# Shaping a minibinder for a Flavobacterium DUF1311 protein

The target is a DUF1311 domain-containing protein from an unclassified Flavobacterium. Its binding site is mostly helical, mixing aromatic and aliphatic side chains with charged ones, and takes in a stretch of loop.

Target sequence, which may be a single domain: MFKKSFFVWVSMFWFEVICGQTQATLDSLMVEYNECLSVRKDRVNCTKELFWAYQDLQFDFHNQAIKRLDSINQKKKNLECREWIGTKDFFVGNEIIKFQRKHPNEKISAPSKAAENDAYIAFKNICDFIMIRLKRLMVEIESSK

Starting minibinder, 63 residues long: MTSKERQLEYLAYYLRIDPDISREGFLAYARAKHAYASWFSDDFDESEESWLASARALYRASR

A model of the two together, with the target as the first chain:
């Protein structure tokens, strides 16, 4: 009994350490997103919800990455994060402007059937941009352990 | 969580990572965020005036 219970507990603990908790969080979001897409009734909304989730994760991963740093290095990393947010906001703005030029009387969050694919692509491009930052933060979190 | 609540959380986050930002600098950022939030959310229906009032309240509470 003790050896079997201990072995199971140790195996589960090693699996968690090997896979990393940030990767498990991303994998869970992707499963949820792919399930949303499989319905195909509202893939713009599915991708918009993924965008919101990625923005939340960026905040959480940043806080994890700086948690063990001294105050001077936390300030440097917070400045870096602010600069990245500015770059992301510029990228988002460019995707919106591109959509607006093609569909001047439409809202990207609720596109007509004719504009639906363009809105989907815009949100997907934004998600892909944020994922680059998330991957960088995952490396920084791992390095801080 | 509503789009308004989401955007207010991002304003609070912005205030945390720039503790020295002036009120005027923060309100300029908040105005820019209003424009983008209005474009990519169906349930974001705040006027610019109402949004900036919320942003001023948030700035005051954080400082």
């Amino acid at each position: 009994m003790f050896k079997k219970s201990f072995f199971v507990w140790v195996s589960m603990f090693w699996f968690e350490v090997i896979c990393g908790q940030t990767q498990a969080t991303l994998d869970s979001l992707m499963v949820e997103y792919n399930e949303c897409l499989s319905v195909r009734k509202d893939r713009v909304n599915c991708t918009k919800e993924l965008f919101w989730a990625y923005q939340d994760l960026q905040f959480d991963f940043h806080n994890q990455a700086i948690k063990r740093l001294d105050s001077i290095n936390q300030k440097k990393k917070n400045l870096e994060c602010r600069e990245w947010i500015g770059t992301k906001d510029f990228f988002v703005g460019n995707e919106i402007i591109k959509f607006q030029r093609k569909h001047p009387n439409e809202k990207i969050s609720a596109p007509s059937k004719a504009a639906e694919n363009d809105a989907y692509i815009a949100f997907k491009n934004i998600c892909d941009f944020i994922m680059i930052r998330l991957k960088r933060l995952m490396v920084e979190i791992e390095s801080s352990k | 969580m509503t789009s308004k609540e989401r955007q207010l959380e991002y304003l609070a986050y912005y205030l945390r990572i720039d503790p020295d930002i002036s009120r005027e600098g923060f309100l300029a950022y908040a105005r820019a965020k209003h424009a983008y939030a209005s474009w990519f959310s169906d349930d974001f229906d705040e006027s610019e005036e109402s949004w900036l009032a919320s942003a001023r309240a948030l700035y005051r509470a954080s400082r």

The binder meets this site with its first two helices and the loops that follow them. All structures here are computed models of the complex, and all outcomes are predictions drawn from them, not measurements.

## The end of helix 2

What does p.Phe40Leu do to a binder position whose ring lies against the target's Phe51, Trp52, Val92, Ile96 and Phe123?

Prediction: The design ranks far better, and the edit is kept. Leu40 retains all those partners except Trp52, while binder Asp42 loses a hydrogen bond to target Ser109. This hydrophobic patch may accommodate an aliphatic chain more easily than a rigid ring.

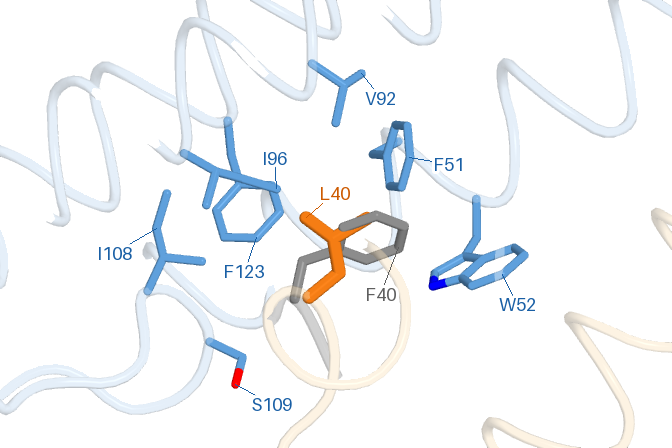
The p.Phe40Leu edit, old side chain gray and new orange, with target residues including Phe51, Val92, Ile96 and Phe123 in blue. Only one of the repeated predictions is pictured each time, with dashes for its possible hydrogen bonds; some don't hold up in repeat predictions, and the text doesn't count them.

Next door, binder Ser41 only grazes the target's Lys107 and Ser109. How does p.Ser41Phe fare?

Prediction: It is predicted to bind far more weakly than the best design so far, so serine stays. The ring reaches target Phe51 and Trp52, but binder Asp42 loses a backbone hydrogen bond to target Ser109. Fitting the ring may disturb the loop in this particular design.

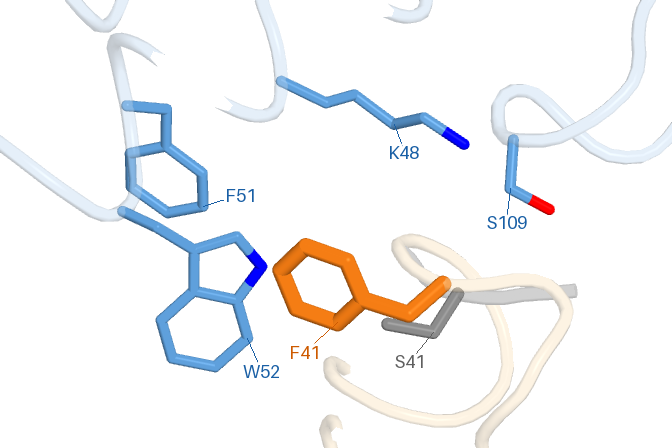
The p.Ser41Phe edit beside target Lys48, Phe51, Trp52 and Ser109.

## Along helix 1

Binder Tyr13 rests on the target's Phe59. What happens with p.Tyr13Arg?

Prediction: Predicted binding is improved, and the edit carries forward. Arg13 still touches Phe59, adding salt bridges to target Asp56 and Asp60 and a hydrogen bond to the Asp56 backbone. A long chain with a positive tip seems to suit a ring flanked by acids, despite lost contacts with target Asn78 and Lys107 elsewhere.

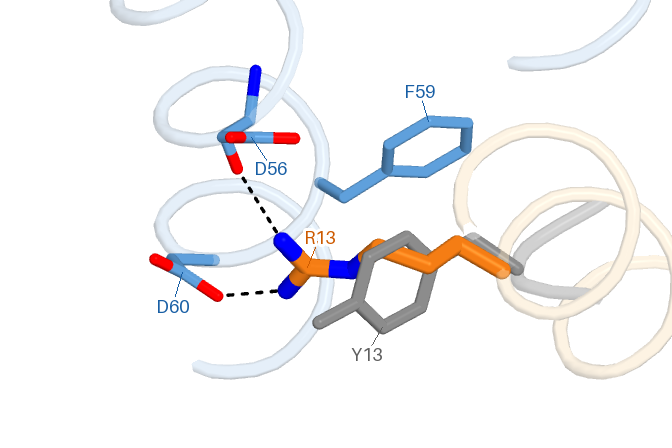
The p.Tyr13Arg edit with target Asp56, Phe59 and Asp60.

Binder Arg6 pairs with target Glu49 and leans on Trp52, while binder Tyr10 touches target Trp52, Gln55 and Phe59 and hydrogen-bonds to Lys88. What follows from p.Arg6Thr + p.Tyr10Ser?

Prediction: The pair ranks far worse and is dropped. Thr6 has no stable partner, Ser10 only brushes Phe59, and binder Tyr29 and Lys33 lose their bonds to target Asp89. The short side chains probably cannot span the gap, though neither edit can be blamed alone.

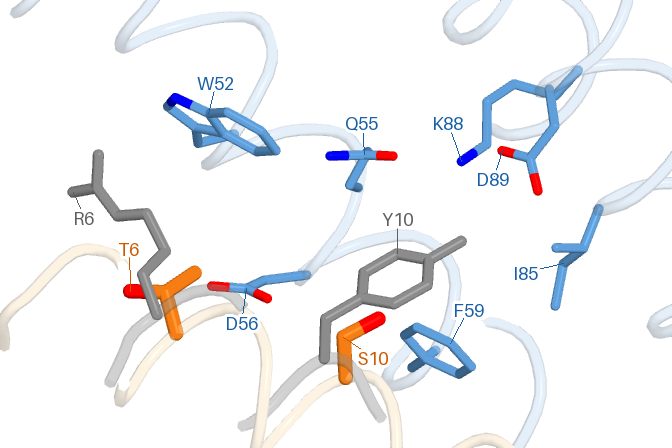
The p.Arg6Thr + p.Tyr10Ser edits with target residues including Trp52, Gln55, Phe59 and Lys88.

## Nonpolar contacts on both helices

Binder Leu40 now sits against target Val92, Ile96 and Phe123. Does p.Leu40Met make a difference?

Prediction: Predicted binding is essentially unchanged, and leucine remains. Met40 touches the same residues plus target Phe51, and nearby binder residues gain polar links to target Lys48 and Lys107. The patch appears to accept either aliphatic chain.

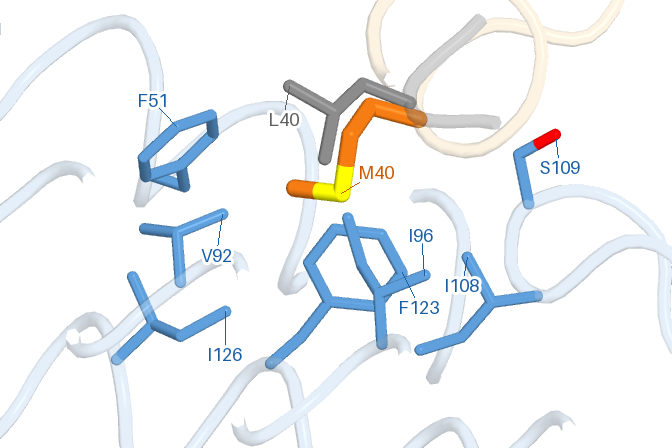
The p.Leu40Met edit among target residues including Phe51, Val92, Ile96 and Phe123.

What about p.Tyr14Glu, where the binder's ring lies across target Arg82 and Ile85?

Prediction: This design ranks worse and is set aside. Glu14 touches target Phe59 and Ile85 but sits near the negative Asp89, which loses its hydrogen bond with binder Tyr29. Both charge repulsion and loss of the ring could contribute.

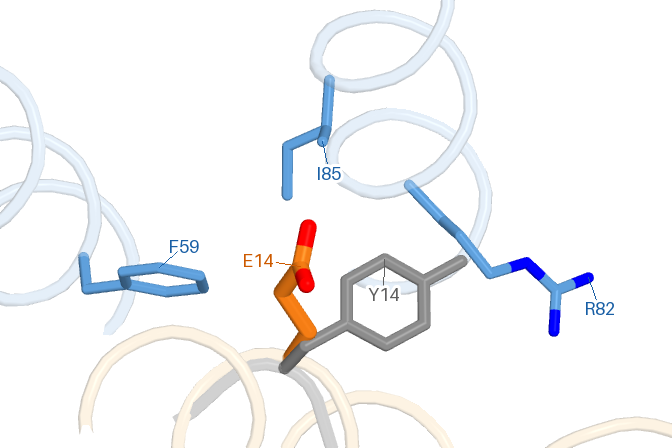
The p.Tyr14Glu edit with target Phe59, Arg82 and Ile85.

Binder Gln7 touches the target's Trp52. How does p.Gln7Glu compare?

Prediction: It ranks about the same, so glutamine stays. Glu7 keeps the Trp52 contact, suggesting that the shape these side chains share matters more here than charge.

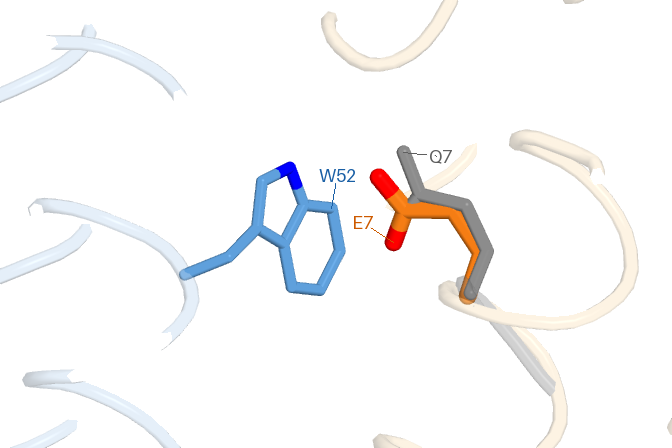
The p.Gln7Glu edit beside target Trp52.

Binder Trp39 contacts target Ile96 and hydrogen-bonds through the backbone with Ser109. What is the effect of p.Trp39Lys?

Prediction: Predicted binding holds level, and the edit is not adopted. Lys39 lies along target Ile96 and Gln100, without the Ser109 bonds. Lysine's hydrocarbon stem may stand in for part of the ring.

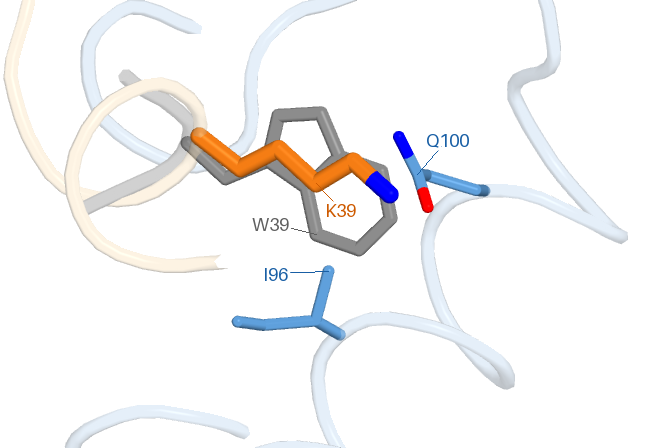
The p.Trp39Lys edit with target Ile96 and Gln100.

## The loops and neighbouring helix 1

Binder Asp18 forms a salt bridge with target Arg82, and binder Ser41 now skims target Trp52 and Ser109. What does p.Asp18Tyr + p.Ser41Phe bring?

Prediction: The design is predicted to bind more tightly, and both edits are kept. Tyr18 rests against Arg82 with no salt bridge, and Phe41 meets target Lys48, Phe51 and Trp52. The added packing may outweigh lost polar links to target Asp56 and Ser109.

Alone, p.Ser41Phe ranks far worse, and the contacts do not explain the reversal. This design differs from that one by both Tyr18 and Arg13, so no single edit can take the credit.

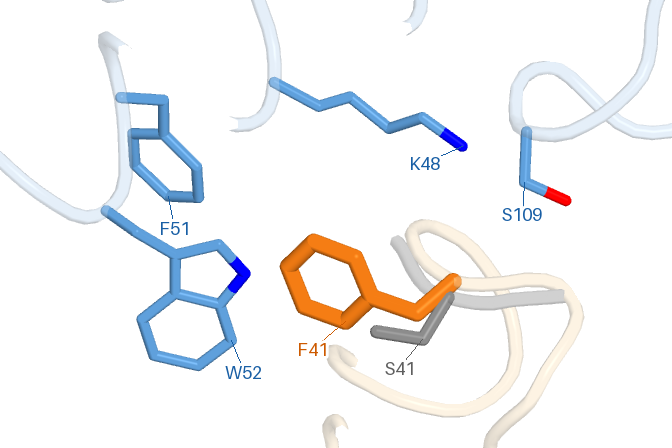
The p.Ser41Phe edit of this pair, with target Lys48, Phe51, Trp52 and Ser109.

Binder Asp42 makes only glancing contact with target Lys48, Ser109 and Ala110. Does p.Asp42Glu matter?

Prediction: The ranking hardly moves, and aspartate stays. The longer Glu42 reaches Ala110 while binder Phe41 loses touch with target Lys48, perhaps an even trade.

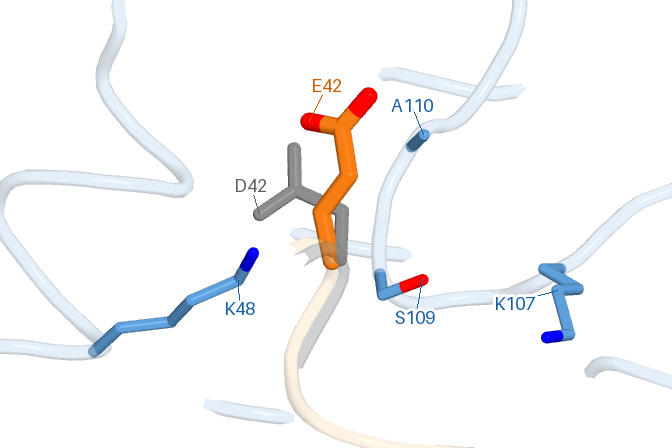
The p.Asp42Glu edit with target Lys48, Lys107, Ser109 and Ala110.

With binder Arg6 engaging target Glu49 and Trp52, and binder Tyr18 on target Arg82, how does p.Arg6Val + p.Tyr18Leu turn out?

Prediction: Predicted binding is greatly reduced, and neither edit is kept. Val6 still touches Trp52 and Leu18 still touches Arg82, but the Glu49 salt bridge disappears, as does the one from binder Lys33 to target Asp89. These losses may outweigh new polar links to target Lys75, Asn78 and Arg82, though each edit's share is unknown.

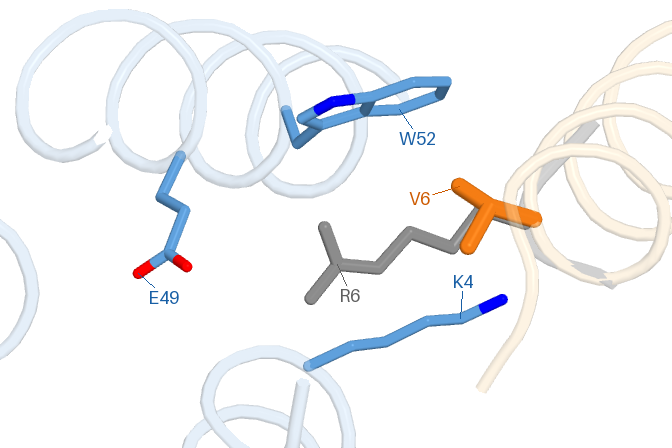
The p.Arg6Val edit with target Lys4, Glu49 and Trp52.

Binder Tyr10 contacts target Gln55, Phe59 and Lys88, and binder Tyr14 covers target Arg82 and Ile85. What comes of p.Tyr10Gln + p.Tyr14Thr?

Prediction: The design ranks worse, so both tyrosines stay. Gln10 keeps Phe59 and hydrogen-bonds to target Asp56 instead of Lys88, while Thr14 scarcely reaches Phe59 and Ile85. The smaller side chains probably cannot replace the surface the rings provide.

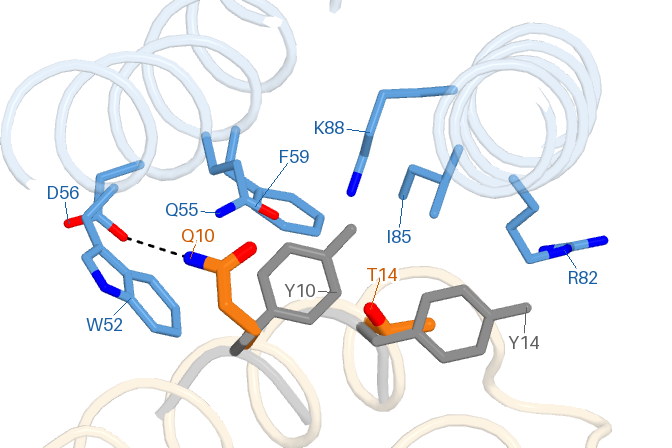
The p.Tyr10Gln + p.Tyr14Thr edits with target residues including Asp56, Phe59, Arg82, Ile85 and Lys88.

How does p.Tyr18His affect the binder loop, where tyrosine lies against target Arg82?

Prediction: Predicted binding is about the same, and tyrosine is retained. His18 keeps the contact and adds a hydrogen bond to Arg82. Either flat ring seems a suitable partner for the arginine.

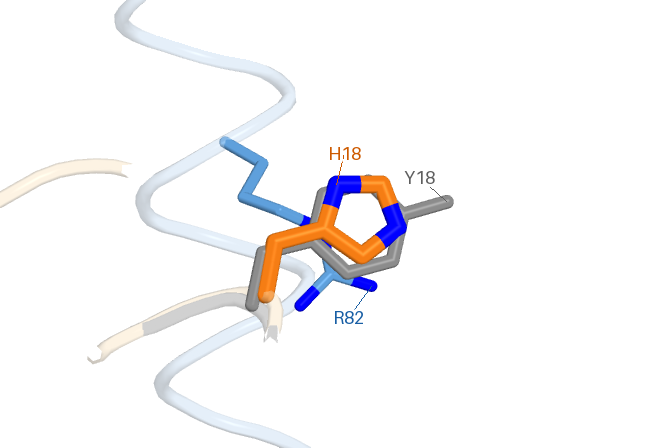
The p.Tyr18His edit beside target Arg82.

## The target helix from Arg82 to Val92

Binder Tyr36 hydrogen-bonds to target Lys88 and Asp89 and presses against Asp89 and Val92. Where does p.Tyr36Leu lead?

Prediction: It ranks better and becomes the best design so far. Leu36 touches only Asp89, while binder Arg13 regains its salt bridge to target Asp56. The local contacts do not explain the gain, though a smaller side chain might let the helices settle more comfortably.

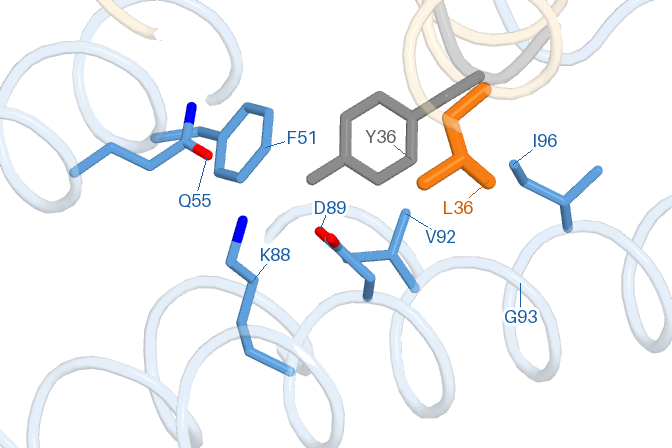
The p.Tyr36Leu edit with target residues including Lys88, Asp89 and Val92.

Binder Lys33 forms a salt bridge with target Asp89, close to the target's positive Lys88. What changes with p.Lys33Arg?

Prediction: The two designs rank about equally, and lysine stays. Arg33 has the same salt bridge and the same like-charged neighbour, so either positive side chain appears to serve.

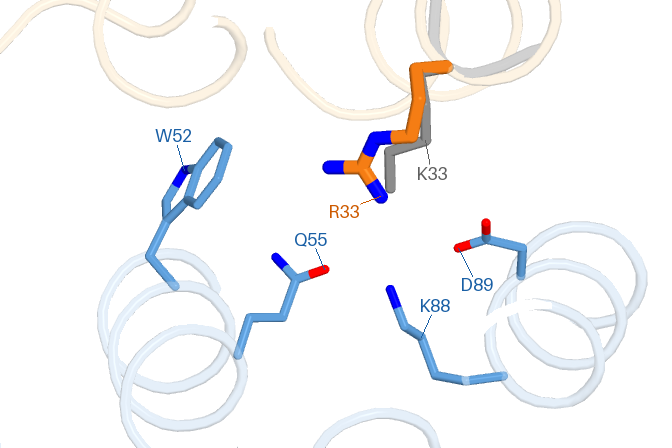
The p.Lys33Arg edit with target Trp52, Gln55, Lys88 and Asp89.

Binder Tyr14 still lies on target Arg82 and Ile85. What is the result of p.Tyr14Leu?

Prediction: The design is predicted to bind more weakly, and tyrosine remains. Leu14 makes only faint contact with target Phe59, Arg82 and Ile85. Hydrophobicity alone seems insufficient without the ring's reach and flat face.

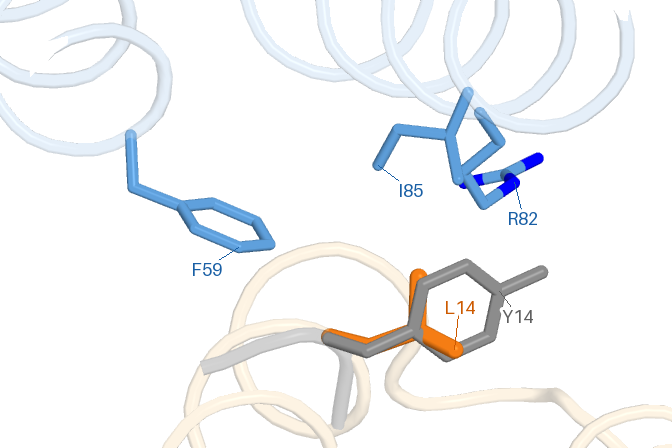
The p.Tyr14Leu edit with target Phe59, Arg82 and Ile85.

## The whole interface

The best design overall carries p.Tyr13Arg + p.Asp18Tyr + p.Tyr36Leu + p.Phe40Leu + p.Ser41Phe. It ranks far better than the start, and its interface is modelled with confidence.

Final sequence: MTSKERQLEYLARYLRIYPDISREGFLAYARAKHALASWLFDDFDESEESWLASARALYRASR

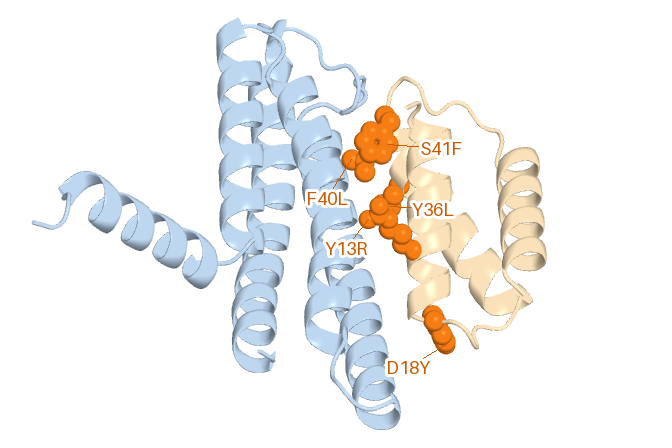
The final complex, target pale blue and binder pale orange, with side chains that differ from the start as orange spheres.

On binder helix 2, the predictions favor leucine or methionine over phenylalanine at position 40, facing the target's Val92, Ile96 and Phe123. They also prefer leucine to tyrosine at 36. Either lysine or arginine at 33 pairs with target Asp89, and binder positions 7, 39 and 42 tolerate the substitutions tried.

On helix 1, they favor arginine at 13, beside target Asp56, Phe59 and Asp60, and tyrosine at 14, across target Arg82 and Ile85. Binder Arg6 and Tyr10 also look worth keeping, although that evidence comes from paired edits. In the loops, the favored combination is tyrosine or histidine at 18, against target Arg82, with phenylalanine at 41, against target Phe51 and Trp52.

The predictions argue against shortening the long side chains at binder positions 6, 10 and 14, against an acid at 14 near target Asp89, and against assuming that Phe41 helps regardless of the rest of the binder.